# Substitutions in a minibinder for an acyl carrier protein

A lone phenylalanine stands out in a binding site otherwise rich in acidic and aliphatic side chains. The site belongs to the target, an acyl carrier protein from Hyphomicrobiales, and a 67-residue minibinder faces it with two helices.

Target sequence: MNDVPTVTLDAVREWMIGYVSSTLEIPREVAAPDATFDTYGLDSAEGVIMAGVIEEEFGIEIDPAVFFEDPTINGVAAVVVRLRREQTGG

Starting binder: SSEEEAARRARRRRRIRRIIKAAARVLRRYDRAARAGDGEDAERYLEMLSRLFTELLELLERELARQ

Co-folded model of the target and the binder:
């Protein structure tokens, strides 16, 4: 088993804010981590695409349905941290 | 400017690549759900594919129109 870096909730949250801000070309302040994705215009296709990017960035497998079931940066980030721990020990 | 257009085209191509990868992953999940008889999950994944393909077609139309 490889020793993998721990991924923190803050790190995932900040990454997602940056990704959303860059992708939608909106200020980081608009991508509020407690706001639902539709509040600032992240559509369903964007969520599914971002799920794939998250898999590569954090070395996990994540069902894109999470973006519909828990549709905030905080909600998805919590799932990413949990999956990282479960799937990689980090 | 020419640099701005090149950057925009690069972002579009990167997004096309990301959509193709996402579609492949969702299709795999669709196939597993369908084989397992989980019709509700299968239908959800098919809906995701439809939305990904809709955006993919829009981006490809823009890519081809600039040729």
């Amino acid at each position: 088993m490889n020793d993998v870096p721990t991924v923190t909730l803050d790190a995932v949250r900040e990454w997602m804010i940056g990704y959303v801000s860059s992708t939608l070309e909106i200020p980081r302040e608009v991508a509020a981590p407690d706001a639902t994705f539709d509040t600032y215009g992240l559509d369903s296709a964007e969520g599914v695409i971002m799920a794939g990017v998250i898999e590569e960035e954090f070395g996990i497998e994540i069902d894109p349905a999470v973006f519909f079931e828990d549709p905030t940066i905080n909600g998805v980030a919590a799932v990413v941290v949990r999956l990282r721990r479960e799937q990689t020990g980090g | 400017s020419s640099e701005e257009e090149a950057a925009r085209r690069a972002r579009r191509r990167r997004r096309i690549r990301r959509i193709i990868k996402a579609a492949a992953r969702v299709l795999r999940r669709y196939d597993r759900a369908a084989r397992a008889g989980d019709g509700e999950d299968a239908e959800r994944y098919l809906e995701m594919l439809s939305r990904l393909f809709t955006e993919l077609l829009e981006l490809l139309e823009r890519e081809l129109a600039r040729q």

Nothing here is measured: the structures are predictions, and each effect comes from comparing one modelled interface with another. Every mutant carries one substitution in the binder and is judged against the working design, the best so far.

## R to L at position 29

Problem: R29, on binder helix 1, lies against target D63 and forms a salt bridge with it. What does a change to L do?

Solution: Predicted binding is essentially unchanged, and the starting binder remains the working design. L29 only grazes target P64, and the pose shifts. Binder R17 now pairs with target E56 and binder A22 meets target V48 and I49, which may offset contacts lost by binder I19, R25 and R29.

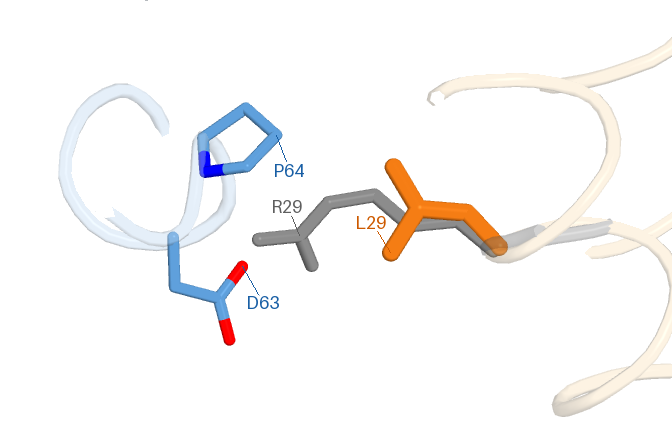
R to L at position 29 near target D63 and P64, with the old binder laid onto the new pose, the old side chain gray, the new one orange and target residues blue. Dashes in these pictures mark polar contacts in a single prediction; the discussion ignores those that don't recur across predictions.

## K to R at position 21

Problem: K21, on binder helix 1, forms a salt bridge with target E56. How does R compare?

Solution: The mutant leaves predicted binding about where it was and is not kept. R21 makes the same bridge, so either positive side chain seems to serve.

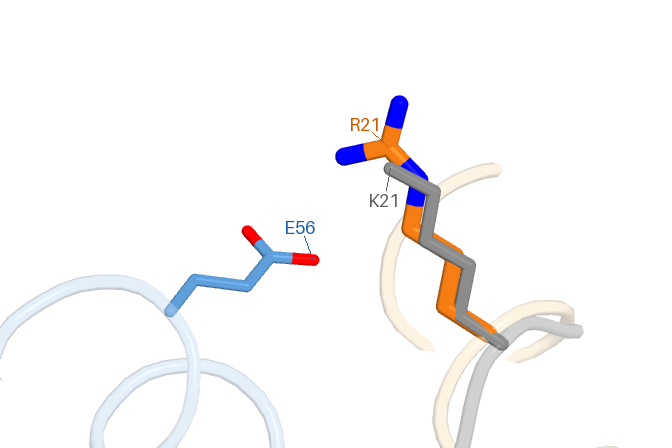
K to R at position 21, beside target E56.

## R to H at position 18

Problem: R18, on binder helix 1, rests against target I49 and V53. What happens with H?

Solution: Predicted binding is reduced, so R stays. H18 touches the same two residues, and the contacts do not explain the drop. The long, positive arginine may suit this acidic target better than a short, mostly neutral ring.

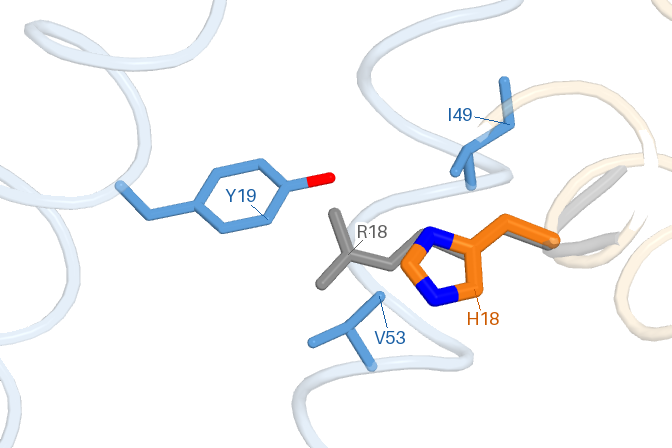
R to H at position 18, with target Y19, I49 and V53.

## R to Y at position 44

Problem: R44, on binder helix 2, forms a salt bridge with target E69. What follows from Y here?

Solution: This substitution reduces predicted binding and is dropped. Y44 gives up the bridge and leans on target A65 and F68. The bulky ring may fit awkwardly there, despite its hydrophobic contacts.

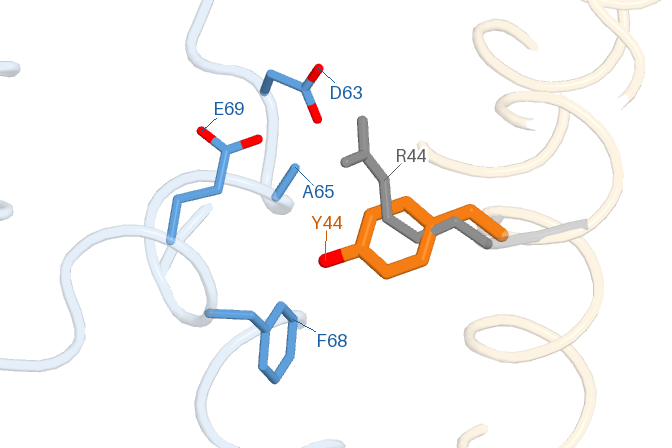
R to Y at position 44, with target A65, F68 and E69.

## R to Y at position 29

Problem: Binder R29 pairs with target D63. How does Y fare in its place?

Solution: The working design holds, as predicted binding is reduced. Y29 hydrogen-bonds to target E55 and the backbone of I62, and touches D63 and P64. These contacts apparently fail to make up for the lost salt bridge and for binder R25 no longer lying against target E55.

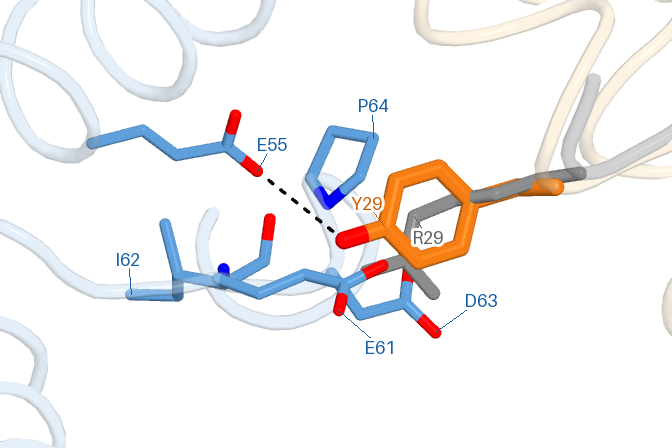
R to Y at position 29, with target E55, I62, D63 and P64.

## R to F at position 29

Problem: What if binder R29, the partner of target D63, becomes F?

Solution: Predicted binding is reduced, and R is retained. F29 spreads across target E61, I62, D63 and P64. A nonpolar ring probably makes a poor neighbour for this acidic loop, as it covers carboxylates without pairing with them.

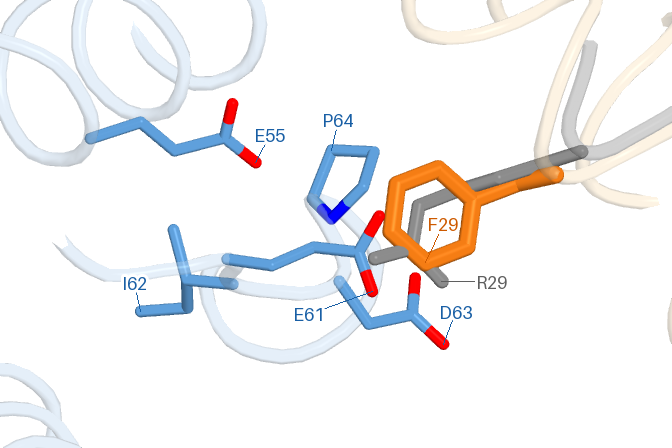
R to F at position 29, with target E61, I62, D63 and P64.

## K to F at position 21

Problem: Binder K21 bridges to target E56. What is the effect of F?

Solution: There is no real change in predicted binding, and K stays. F21 makes no lasting contact with the target, which suggests that the bridge contributes little.

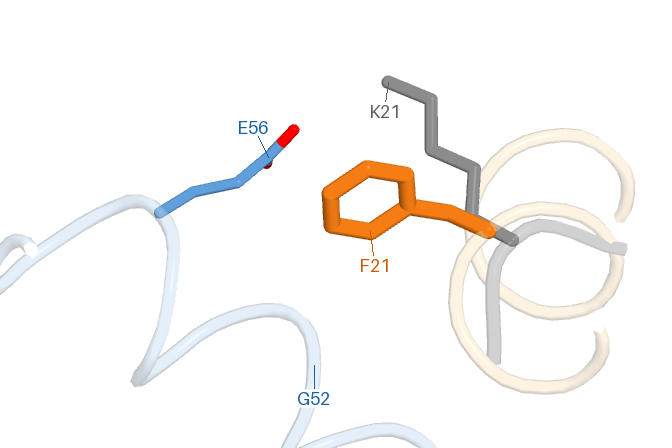
K to F at position 21, near target G52 and E56.

## R to Q at position 44

Problem: Binder R44 pairs with target E69. What does neutral Q do here?

Solution: Predicted binding is about the same, so the working design stands. Q44 just brushes target A65 and F68. The bridge thus looks dispensable, and the earlier cost of Y more likely comes from its ring.

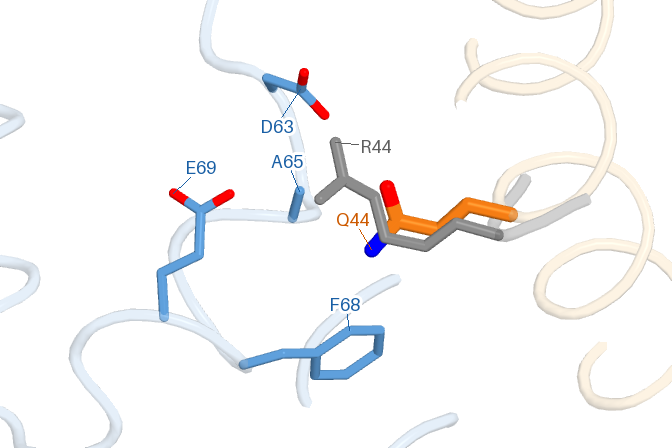
R to Q at position 44, with target A65, F68 and E69.

## R to Y at position 25

Problem: R25, on binder helix 1, lies along target E55 and forms salt bridges with both E55 and E56. How does Y compare?

Solution: Predicted binding is sharply reduced, and the mutant is discarded. The model cannot place the binder reliably, so no new contacts can be read. An arginine serving two neighbouring glutamates may be an anchor that a neutral ring cannot replace.

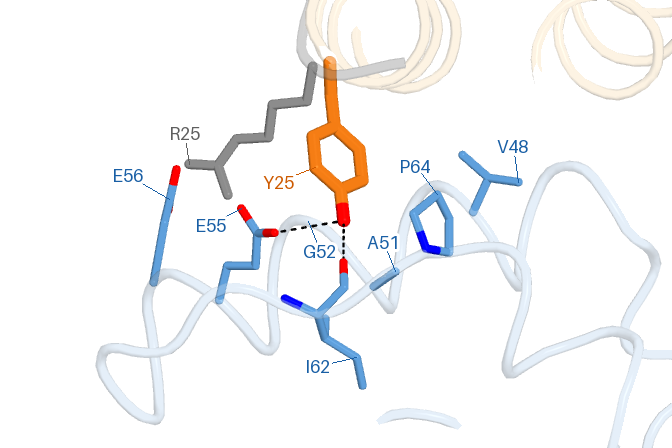
R to Y at position 25, with target G52, E55 and E56.

## L to M at position 52

Problem: L52, on binder helix 2, sits against target V48 and I49. What happens with M?

Solution: A large reduction in predicted binding follows, and L stays. M52 touches target V48 but not I49. Its longer, unbranched chain may fit this spot poorly, though the contacts hardly account for so large an effect.

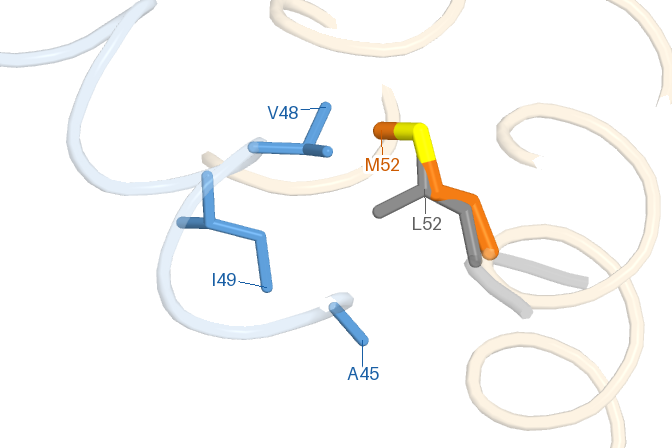
L to M at position 52, with target V48 and I49.

## R to K at position 29

Problem: Binder R29 bridges to target D63. What does K, with the same charge, do?

Solution: Predicted binding is greatly reduced, so R remains. K29 bridges to target E55 and E61 instead, hydrogen-bonds to the I62 backbone and touches P64. Binder R44 switches from target E69 to D63, and binder R25 stops lying against target E55. Charge alone seems insufficient, perhaps because lysine rearranges the surrounding pairs.

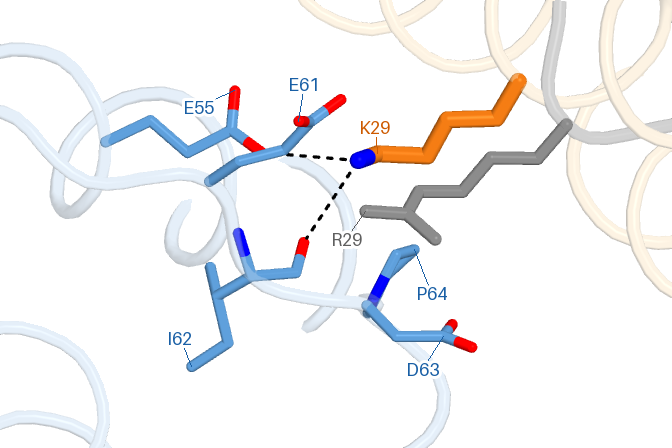
R to K at position 29, with target E55, E61, I62, D63 and P64.

## I to T at position 19

Problem: I19, on binder helix 1, contacts target I49. What comes of a change to T?

Solution: Predicted binding is improved, and this mutant becomes the working design. T19 still touches target I49, and binder A22 now does too. The smaller side chain may let the helix settle closer, but that A22 contact also appears in mutants that fare worse, so it is not a full explanation.

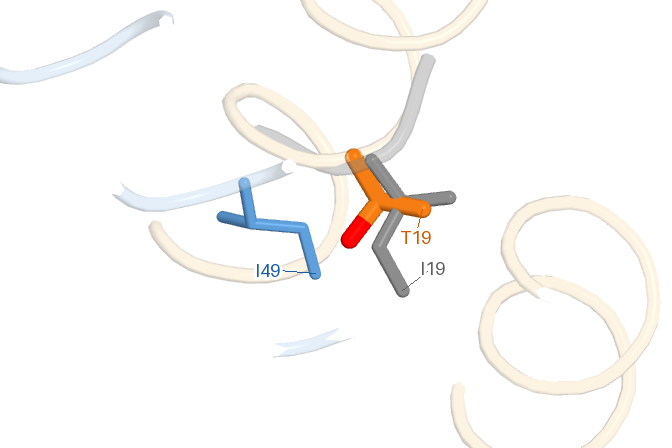
I to T at position 19, beside target I49.

## L to V at position 52

Problem: Binder L52 contacts target V48 and I49. In the design carrying T19, how does V fare?

Solution: The mutant leaves predicted binding virtually unchanged and is not adopted. V52 reaches only target V48, just as M did. Losing I49 is therefore unlikely to explain the cost of M by itself, and a compact, branched shape may matter more.

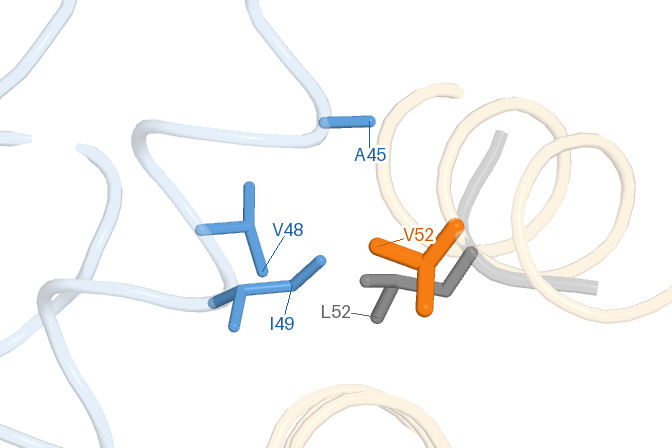
L to V at position 52, with target V48 and I49.

## R to Q at position 29

Problem: Binder R29 now lies against target D63 and P64 and still bridges to D63. What does Q do?

Solution: Predicted binding is strongly reduced, and R is kept. Q29 finds no stable partner. Binder R44 loses its bridge to target E69, binder Y45 no longer rests on target D63, and binder M48 leaves target A65. The arginine may help hold this whole region in place.

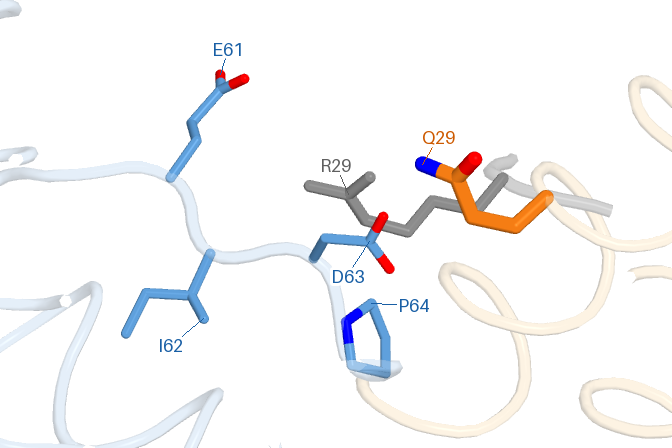
R to Q at position 29, with target D63 and P64.

## M to K at position 48

Problem: M48, on binder helix 2, nestles among target V48, P64, A65 and F68. What is the effect of K?

Solution: The substitution greatly reduces predicted binding and is rejected. No reliable arrangement of the complex emerges. Although the target is acidic, this pocket is nonpolar, and burying a charge there is probably costly.

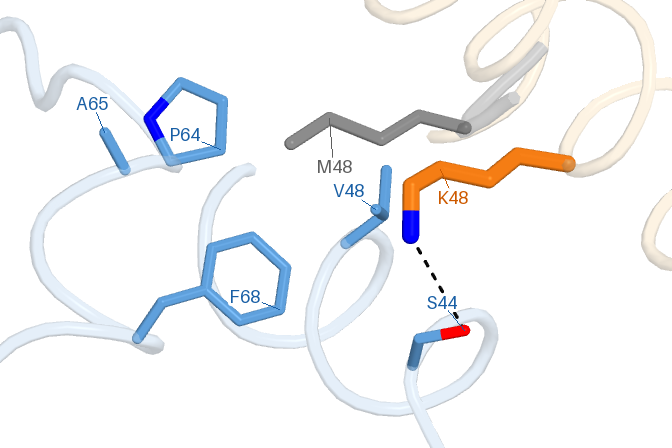
M to K at position 48, with target V48, P64, A65 and F68.

## R to Y at position 18

Problem: In the working design, binder R18 rests against target V53. How does Y compare?

Solution: R stays, since predicted binding is much reduced. Y18 still touches target V53, while binder R44 loses its bridge to target E69, a loss that Q44 tolerated. The contacts leave the drop unexplained, but both rings tried here do worse than flexible, charged arginine.

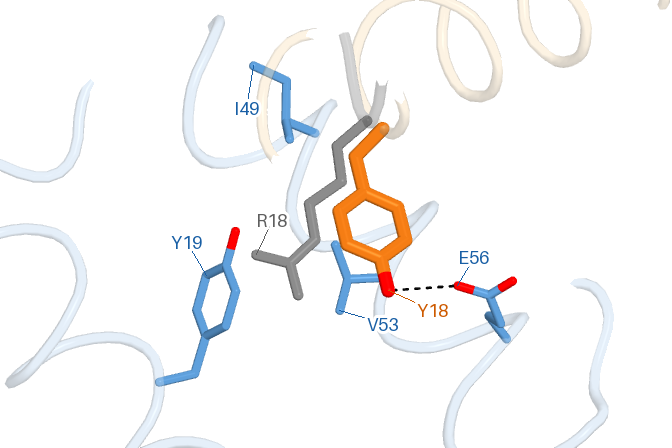
R to Y at position 18, with target I49, V53 and E56.

## R to Y at position 29, with T19 present

Problem: Binder R29 bridges to target D63 and touches P64. What does Y do in this background?

Solution: Predicted binding is reduced, this time by a wide margin, and the working design stands. Y29 hydrogen-bonds to the backbone of target I62 and touches D63 and P64. The salt bridge is gone, and binder T19 loses target I49, suggesting that the ring disturbs how helix 1 sits.

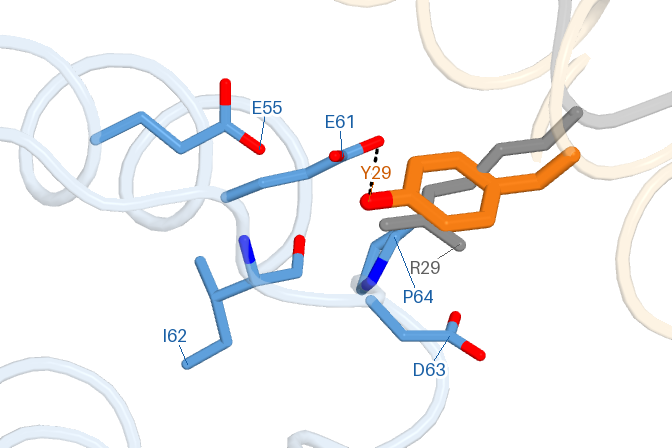
R to Y at position 29, with target I62, D63 and P64.

## E to F at position 55

Problem: The binder's own E55, on helix 2, has no persistent contact with the target. What happens when it becomes F?

Solution: Predicted binding is improved, and the substitution is carried forward. F55 lies against target A45, E46 and I49. The ring probably extends the hydrophobic interface, and removing a negative charge near target E46 may also help.

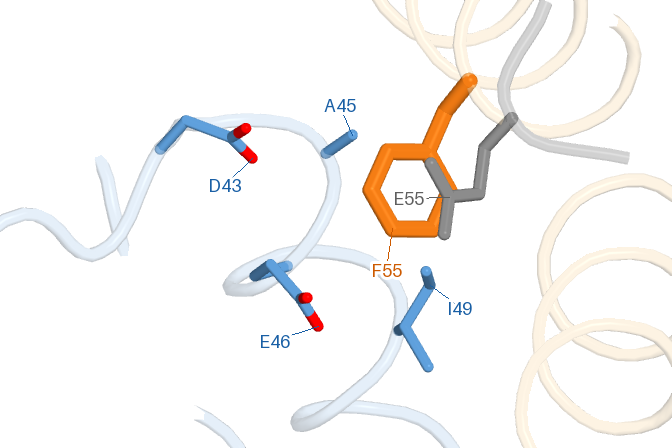
E to F at position 55, with target A45, E46 and I49.

## The resulting design

The best design carries two substitutions, I to T at position 19 and E to F at position 55. Its predicted binding is greatly improved over the start, and its interface is modelled with confidence.

Final binder: SSEEEAARRARRRRRIRRTIKAAARVLRRYDRAARAGDGEDAERYLEMLSRLFTFLLELLERELARQ

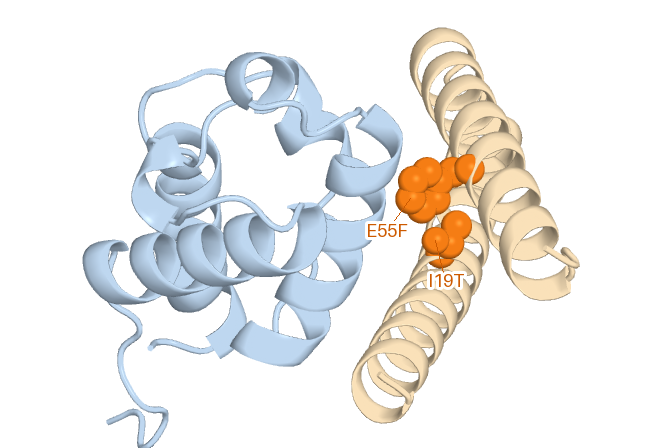
The whole final complex, with the target pale blue, the binder pale orange and the side chains that differ from the start as orange spheres.

## What this target wants from a binder

The predictions favor a hydrophobic centre ringed by positive charge. Binder M48 fills the pocket of target V48, P64, A65 and F68. Target I49 and its neighbours are covered by small side chains at binder positions 19 and 22, branched L or V at 52 and an aromatic F at 55.

Around that centre, the predictions favor arginine at binder position 25 for target E55 and E56, at 29 for target D63 and at 18 beside target V53. Only L roughly matches R at 29, and it does so in a shifted pose. The bridges from binder positions 21 and 44 appear optional. Binder R11, R15 and Y45 meet target E25, E46 and D63 respectively, but are untested.

The substitutions to avoid, by these predictions, are K at binder positions 29 and 48, Q at 29, M at 52, and the rings tried at 18, 25, 29 and 44.